Substitutions in a nanobody against a bacterial guanylate cyclase domain-containing protein

The starting design was a 114-residue nanobody, modelled with all three CDRs and part of its framework against a bacterial guanylate cyclase domain-containing protein. All structures and outcomes described here came from computational prediction, and none was measured in an experiment. Residues are numbered sequentially along each chain, not by an antibody scheme.

Target sequence: MRLAQAVLVIVDISGYTDFIVKREVSLLHAEQIISELLEAMIDRAEHPLVLNKLEGDAAFLYREIDGEPRPVVHDVLAQLHVLFEAFAVCLGRIEVARSNCDCSACANVGGLRLKAFVHAGEIAIKQVRQFEELAGEPVILVHRLMKNHVSGREYVLLTDQIVRAWPDARMVGAEHGEIFEGVGELVLRVLAPTELPVRADPPFPG

Starting nanobody: QVQLVETGGGLVQPGGSLRLSCTASGFTVSSYNMTWYRQAPGKQRELVAVIFKDGGRTNYTDSVRGRFTISRDNTKNMVYLQMNSLKPEDTAVYYCNVLGRLSWGQGTQVTVSS

In silico complex, binder last:
């Protein structure tokens, strides 16, 4: 077991509950769609993100901070933009491929969107049998961010810990206050995916 | 290769105006969130203005809001910063960049002095 500073990311498919709980949904088709979307994002997570685990319709990813936090946070946010693009491309492909299927899952796939939650802090990294587990208050907090009152189905939510490492975020997106049970009020930064940094390759030298 | 060249700086009296230009090559400015930063002597570089790729929305740091205007000309692949009602505290080297890019040009010096 070791302690590390890390950037924590959850990507979550918005609309999953409505997508799954409709009584006439083919469970097989619904889970195939979700799996394809998750795989598309996971395939584009590296570098710099490491997949820790899948959590239903969400993926929990992280990156250790070794040295200065600003370059790491910046690189993570730029890669997060890539994940949003991969999701959108995959969603469009699924919509076309399933356009002739009448089941509720296939008919409603176009309503799915992606949300992301980004936090940073000190975590414990440990091995439990063959599984790498992340623990600590920052892990708890990033998961609690998923329950919020931000309007819309597509956004990126940054904690102050991220904004301190990327102060330009104060010029991007909107401020949002949220009250979390047991934590109190947090001031968060809400961005559209298009407001994230963009890693321009190849017009930017490596 | 990507290049951003800042021009238009100079010496100006308080209350005066300047227009900075940023010539971009190697990429299309309309595809990125474009920014102006400034760095006064002994201070950290700070973001002063941003123009977003989607819809061309803009934002500014509080100390320049209402006085500075960021704009772009997609046909010339250029970004501008119109600076009005200049104050001595606006004295800095001004840099154009893409939001999130870590490489910097030489910048252009703006000096506001009586």
């Amino acid at each position: 077991m070791r302690l590390a500073q890390a950037v924590l990311v959850i990507v979550d498919i918005s609309g999953y509950t409505d997508f799954i709980v409709k009584r006439e949904v083919s469970l097989l088709h619904a889970e195939q769609i979700i799996s394809e979307l998750l795989e598309a994002m996971i395939d584009r997570a590296e570098h710099p993100l490491v997949l820790n685990k899948l959590e239903g319709d969400a993926a929990f990813l992280y990156r250790e901070i070794d040295g200065e936090p600003r370059p790491v946070v910046h690189d993570v946010l730029a890669q997060l933009h890539v994940l949003f693009e991969a999701f959108a491309v995959c969603l469009g492909r699924i919509e076309v491929a399933r356009s002739n299927c009448d089941c509720s899952a296939c008919a409603n796939v176009g309503g799915l969107r992606l949300k992301a939650f980004v936090h940073a802090g000190e975590i414990a990294i440990k091995q439990v049998r063959q599984f790498e587990e992340l623990a600590g208050e920052p892990v708890i907090l990033v998961h609690r961010l998923m329950k919020n009152h931000v309007s819309g189905r597509e956004y990126v939510l940054l904690t102050d810990q991220i904004v301190r490492a990327w102060p330009d975020a104060r010029m991007v997106g909107a401020e949002h206050g949220e009250i979390f049970e047991g934590v109190g009020e947090l001031v968060l930064r809400v961005l559209a995916p298009t407001e994230l940094p963009v890693r321009a390759d190849p017009p930017f030298p490596g | 290769q990507v290049q951003l060249v800042e021009t238009g700086g100079g010496l100006v009296q308080p209350g005066g105006s300047l227009r900075l230009s940023c010539t971009a090559s190697g990429f299309t400015v309309s595809s990125y969130n474009m920014t102006w930063y400034r760095q006064a002597p002994g201070k950290q570089r700070e973001l002063v203005a941003v123009i977003f790729k989607d819809g061309g929305r803009t934002n500014y740091t509080d100390s320049v809001r209402g006085r500075f205007t960021i704009s772009r000309d997609n046909t010339k692949n250029m970004v501008y910063l119109q600076m009005n009602s200049l104050k001595p505290e606006d004295t800095a080297v001004y840099y154009c960049n893409v939001l999130g890019r870590l490489s910097w040009g030489q910048g252009t010096q703006v000096t506001v002095s009586s």

The binder's Val2, Tyr32 and Val98 lay against Phe204 in the target's C-terminal loop. In CDR3, Leu99 rested on the target's Trp166, and the Gly100 backbone hydrogen-bonded to the target's His74. Framework residues Tyr37 and Leu47 met a target helix at Asp168 and Met171, while Asn59 of CDR2 hydrogen-bonded to the Met171 backbone. The binder's Asn33, Phe52, Lys53, Asp54 and Arg57 gathered around the target's helical Thr194 and Glu195. This nanobody was the first working design, and each variant was built from and compared with the working design of the time.

Arg57→His with Asn59→Phe, both in CDR2, produced far looser predicted binding. Arg57 had formed a salt bridge with the target's Glu195, and Asn59 had bonded to the target's backbone at Met171. Histidine is shorter than arginine and mostly neutral, and phenylalanine has no polar side-chain group, so both interactions were probably forfeited. The variant could not be placed reliably on the target and was dropped.

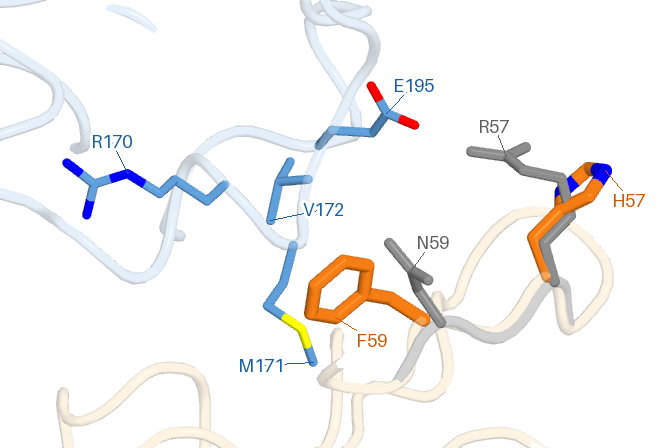
Arg57→His and Asn59→Phe laid onto the earlier design's pose near target Met171 and Glu195, with old side chains in gray, new ones in orange and target residues in blue. In every panel, a dashed line is a polar contact in that particular model; the text follows the consensus of the predictions, so the two can differ.

The Tyr32→His variant, altered in CDR1, was predicted to gain affinity. Tyrosine had touched the target's Val198 and Phe204, whereas histidine kept only Phe204. Meanwhile the binder's Val98 picked up Val198, and its Leu99 shifted from the target's Trp166 to Val172. The smaller ring may have let CDR3 settle differently, though the contacts offered no clear explanation. This became the working design.

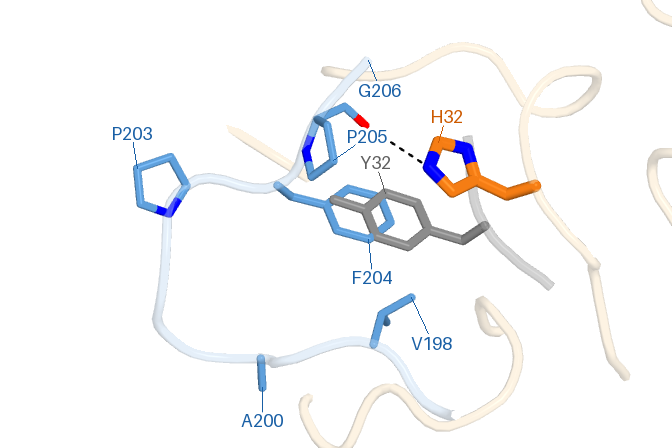
Tyr32→His beside target Val198, Phe204 and Pro205.

Carrying Ser31→Thr in CDR1 and Leu99→Ile in CDR3, the binder was predicted to be much weaker. Ser31 had grazed the target's Gly206, and threonine found no stable partner. Isoleucine gave up leucine's firm contact with the target's Val172 and only brushed it, along with Trp166, Asp168 and Pro197. The binder's Val2 also left Phe204. A side chain that branches close to the backbone may fill this largely hydrophobic site poorly, but neither substitution was tested alone. Both were discarded.

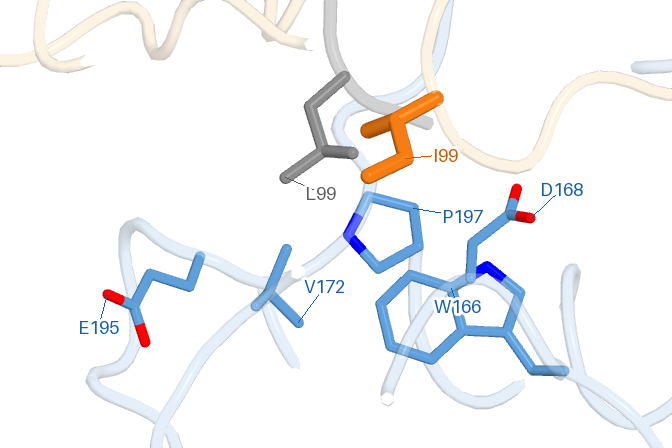
Leu99→Ile among target Trp166, Asp168, Val172 and Pro197.

The predicted effect of Ser31→Pro with Phe52→Tyr was strongly detrimental. Proline lost the faint contact with the target's Gly206. In CDR2, Phe52 had lain against the target's Val172 and Glu195, and tyrosine added a hydrogen bond to Glu195 but no longer pressed on Val172. That trade may have been a poor one, although proline could also have strained CDR1. The working design stayed as it was.

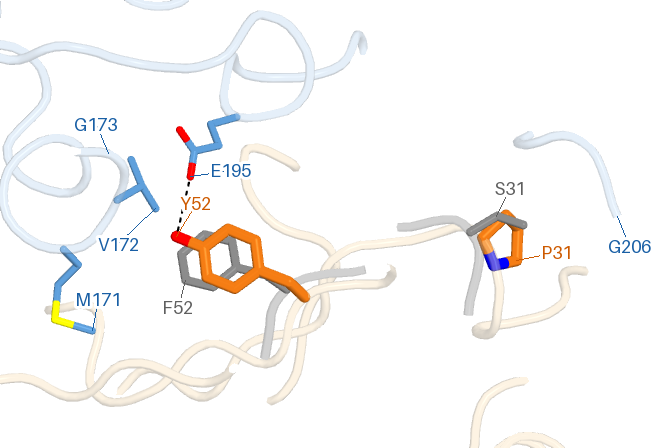
Phe52→Tyr and Ser31→Pro, with target Val172, Glu195 and Gly206.

With Ser31→Tyr and the CDR3 substitution Arg101→Leu swapped in, the nanobody ended up a stronger binder in the model. Tyr31 made no lasting contact with the target. Arg101 had only skimmed the target's Val198, but leucine nestled against Val198, Ala200 and Phe204, while the binder's Leu99 eased away from Val172. A nonpolar side chain suits that patch, making Leu101 the likelier contributor, though the pair was not separated. Both were carried forward alongside His32.

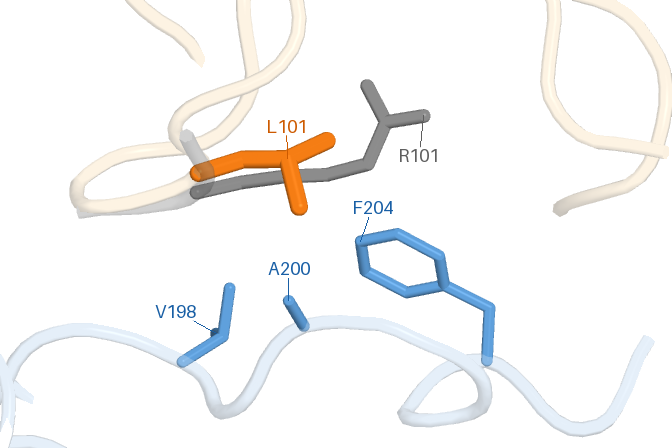
Arg101→Leu beside target Val198, Ala200 and Phe204.

Lys53→Gln in CDR2 brought essentially no change in predicted affinity. Lysine had rested on the target's Thr194, and glutamine reached it only lightly, while the binder's Leu99 regained its contact with Val172. Lys53 had no salt bridge to lose, which may explain why its charge seemed dispensable. The working design kept lysine.

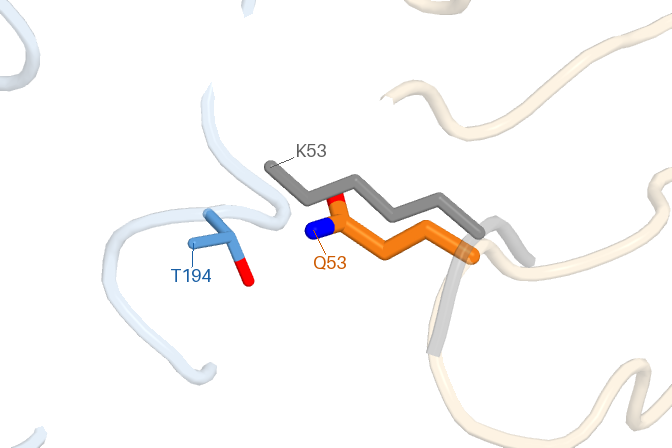
Lys53→Gln next to target Thr194.

His32→Tyr with Leu101→Arg, restoring two starting residues, produced looser predicted binding. Tyr32 kept the contact with the target's Phe204 and added Pro205. Arg101 also touched Phe204, but lost leucine's hold on Val198 and Ala200. Because Tyr31 was still present, the earlier gains evidently depended on His32, Leu101 or both. The variant was set aside.

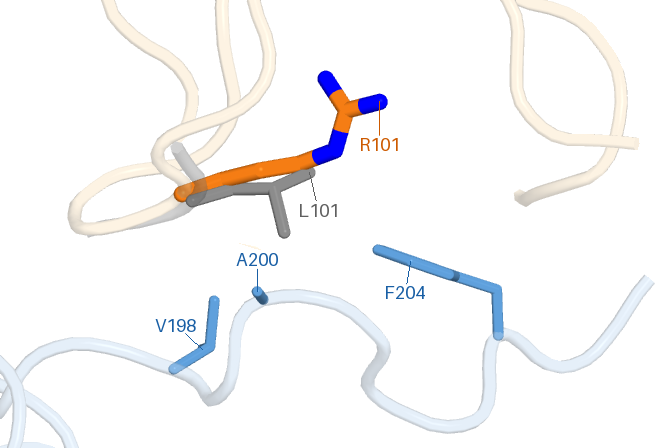
Leu101→Arg near target Val198, Ala200 and Phe204.

The variant combining Asn33→Ala in CDR1 with Gly100→Ile in CDR3 was predicted to lose much of its affinity. Asn33 had hydrogen-bonded to the backbone of the target's Thr194, which an alanine side chain cannot do. Gly100 had brought its own backbone up to the target's His74, an approach that a bulky isoleucine might obstruct. No dependable binding arrangement emerged, so the loss could not be traced to either position, and neither substitution was kept.

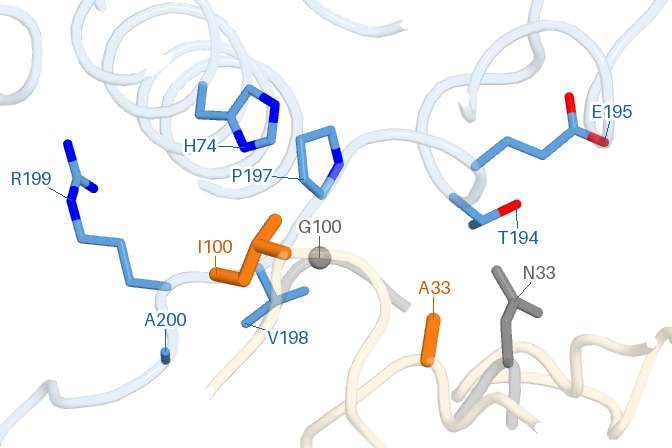
Gly100→Ile and Asn33→Ala, with target His74, Thr194 and Val198.

Carrying Asn59→Val alone, the binder was expected to be far weaker. Valine still touched the target's Met171 but could not hydrogen-bond to its backbone. The binder's Val98 lost Val198, and new contacts from its Tyr31 to Gly206 and its Leu99 to Trp166 and Val172 did not compensate. Together with the earlier variant containing Phe59, this suggested that the position needed the asparagine amide more than a hydrophobic surface. Asn59 stayed.

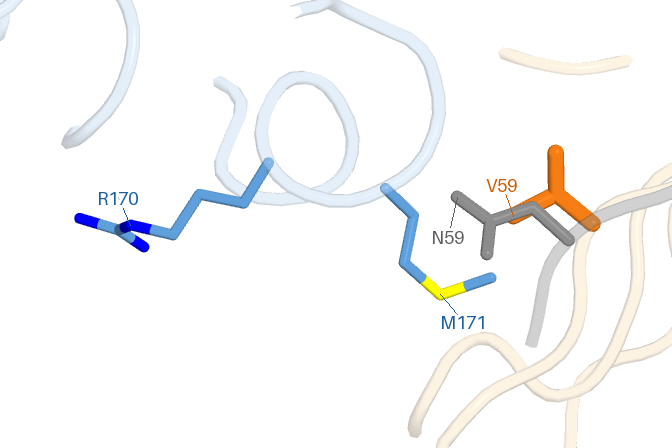
Asn59→Val beside target Arg170 and Met171.

The predicted effect of Arg57→His on its own was detrimental. The salt bridge to the target's Glu195 disappeared, and histidine made no consistent contact in its place, probably for lack of both reach and charge. The setback was milder than when Asn59→Phe had accompanied it, although the working design had changed in between. Arg57 was retained.

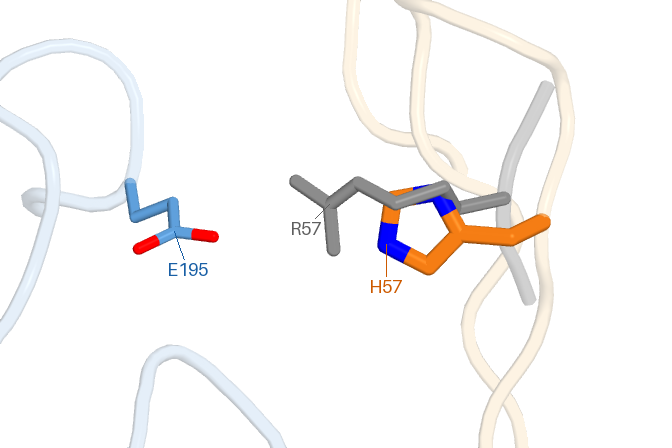
Arg57→His near target Glu195.

With Gly100→Asp swapped in, the nanobody ended up a much weaker binder in the model. Glycine's backbone had bonded to the target's His74, but the aspartate variant could not be positioned with any certainty. Since both a charged replacement and, in a pair, a hydrophobic one fared badly, this part of CDR3 probably needed glycine's small size or backbone flexibility. Gly100 remained.

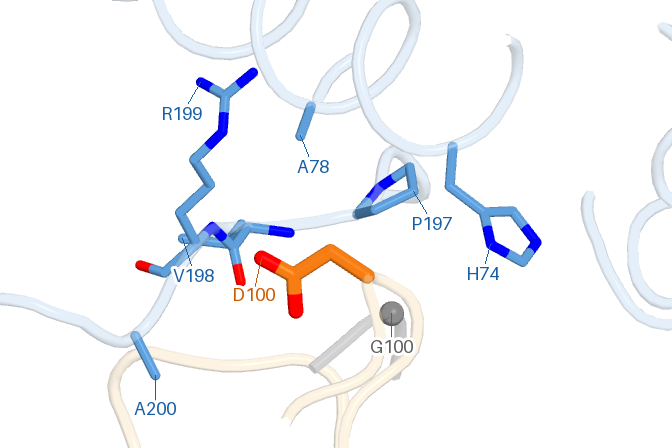
Gly100→Asp near target His74, Pro197 and Val198.

Phe52→Tyr by itself gave a large loss in predicted affinity. As before, tyrosine hydrogen-bonded to the target's Glu195 and lost the contact with Val172. The added hydroxyl was thus enough to do harm without Pro31, perhaps by pulling the ring away from its nonpolar partner. A new hydrogen bond need not repay the packing it displaces. The working design kept Phe52.

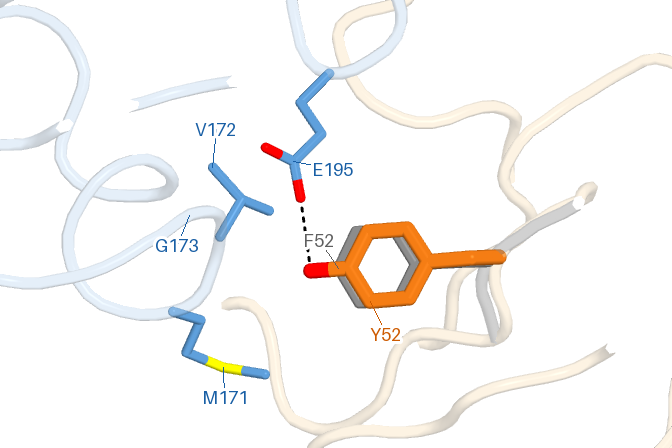
Phe52→Tyr beside target Met171, Val172 and Glu195.

His32→Tyr with Leu99→Phe produced tighter predicted binding. Position 32 touched the target's Phe204 with either ring. Leu99 had been only loosely in touch with its surroundings, whereas phenylalanine sat firmly against the target's Trp166, Asp168, Val172, Leu196 and Pro197 and formed a backbone-to-backbone hydrogen bond with Val198. The binder's Val50 also gained contact with Met171. The larger, flat side chain plausibly filled a site that leucine had left partly empty, though no variant isolated it. Both substitutions entered the working design.

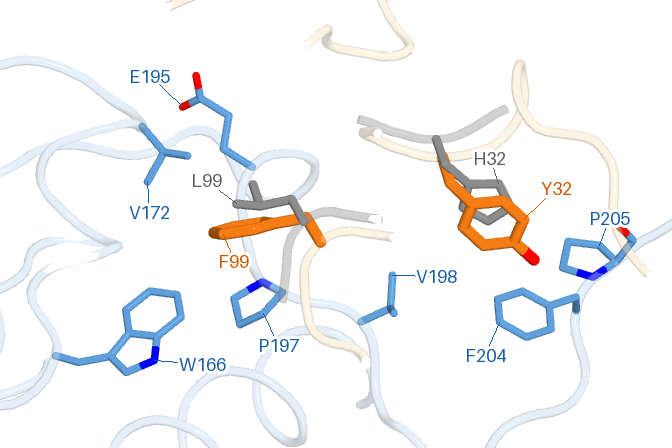
Leu99→Phe and His32→Tyr, with target Trp166, Val172, Pro197, Val198 and Phe204.

The variant with Leu101→Arg and Leu102→Glu, both in CDR3, was predicted to lose affinity. Arg101 traded contacts with the target's Val198, Ala200 and Phe204 for a salt bridge to Asp201. Glu102 kept leucine's contact with the target's His74 and formed a salt bridge with Arg70, but lay close to the like-charged Asp75. The binder's Tyr32 also picked up Pro203. Lost hydrophobic packing, charge repulsion or both may have outweighed the new ion pairs, and the leucines stayed.

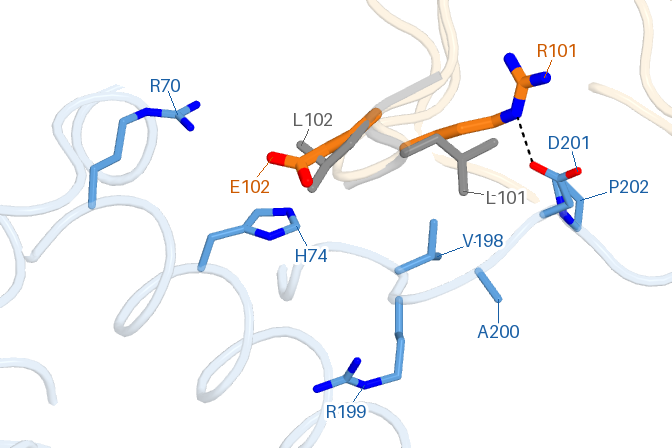
Leu101→Arg and Leu102→Glu, with target Arg70, His74, Val198, Ala200 and Asp201.

Carrying Asp54→Ile and Asn59→Asp in CDR2, the binder was predicted to be far weaker. Asp54 had hydrogen-bonded to the target's Thr194, which isoleucine's side chain cannot do. Aspartate matches asparagine in shape but lacks its hydrogen-bond donor, so it may have been unable to engage the Met171 backbone. The model found no trustworthy placement to distinguish these explanations, and the variant was dropped.

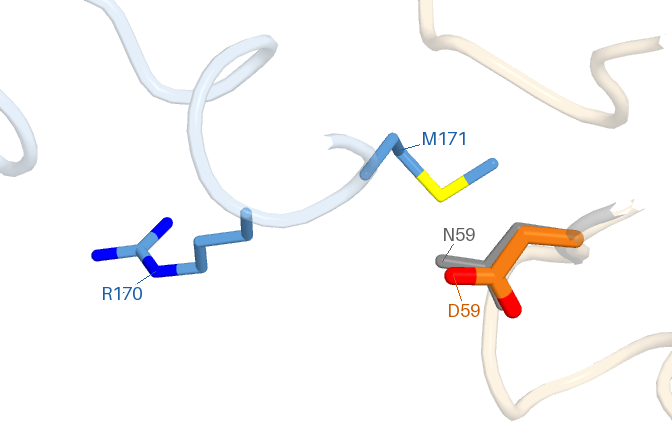
Asn59→Asp laid onto the earlier design's pose beside target Arg170 and Met171.

The best design overall was the one obtained with His32→Tyr and Leu99→Phe. Since position 32 had returned to tyrosine, it differed from the start only by Ser31→Tyr, Leu99→Phe and Arg101→Leu. Its interface was modelled with confidence, and its predicted binding was far better than that of the starting nanobody.

Final nanobody: QVQLVETGGGLVQPGGSLRLSCTASGFTVSYYNMTWYRQAPGKQRELVAVIFKDGGRTNYTDSVRGRFTISRDNTKNMVYLQMNSLKPEDTAVYYCNVFGLLSWGQGTQVTVSS

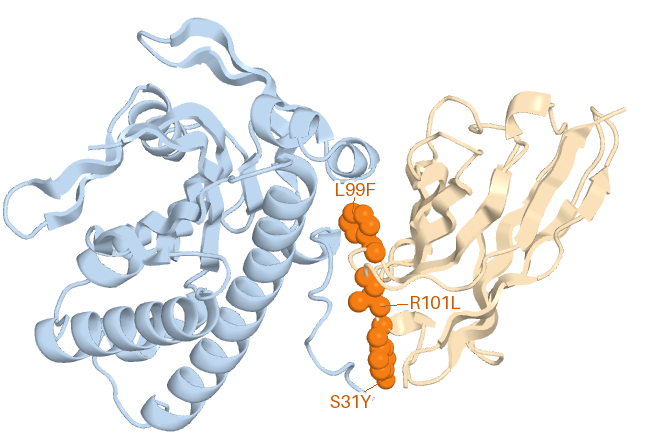
The whole final complex, with the target in pale blue, the binder in pale orange and the side chains that differ from the start as orange spheres.

Against this target, the predictions favored hydrophobic CDR3 side chains: phenylalanine at binder position 99, between the target's Trp166, Val172 and Pro197, and leucine at 101, against Val198, Ala200 and Phe204. Both entered with a second substitution, so their individual worth remained an inference. Between them, the predictions favored keeping Gly100, whose backbone met the target's His74. In CDR2 they favored Phe52 against the target's Val172, Arg57 paired with Glu195, and Asn59 bonded to the Met171 backbone. The binder's Asn33 and Asp54 at Thr194, and Leu102 at His74, also looked worth keeping, though they were changed only in pairs. Position 53 tolerated glutamine, and both histidine and tyrosine at 32 appeared in improved designs. The predictions argued against adding a side chain at 100, removing the charge at 57 or the amide at 59, and trading nonpolar packing at 52 or 101 for a new hydrogen bond or salt bridge.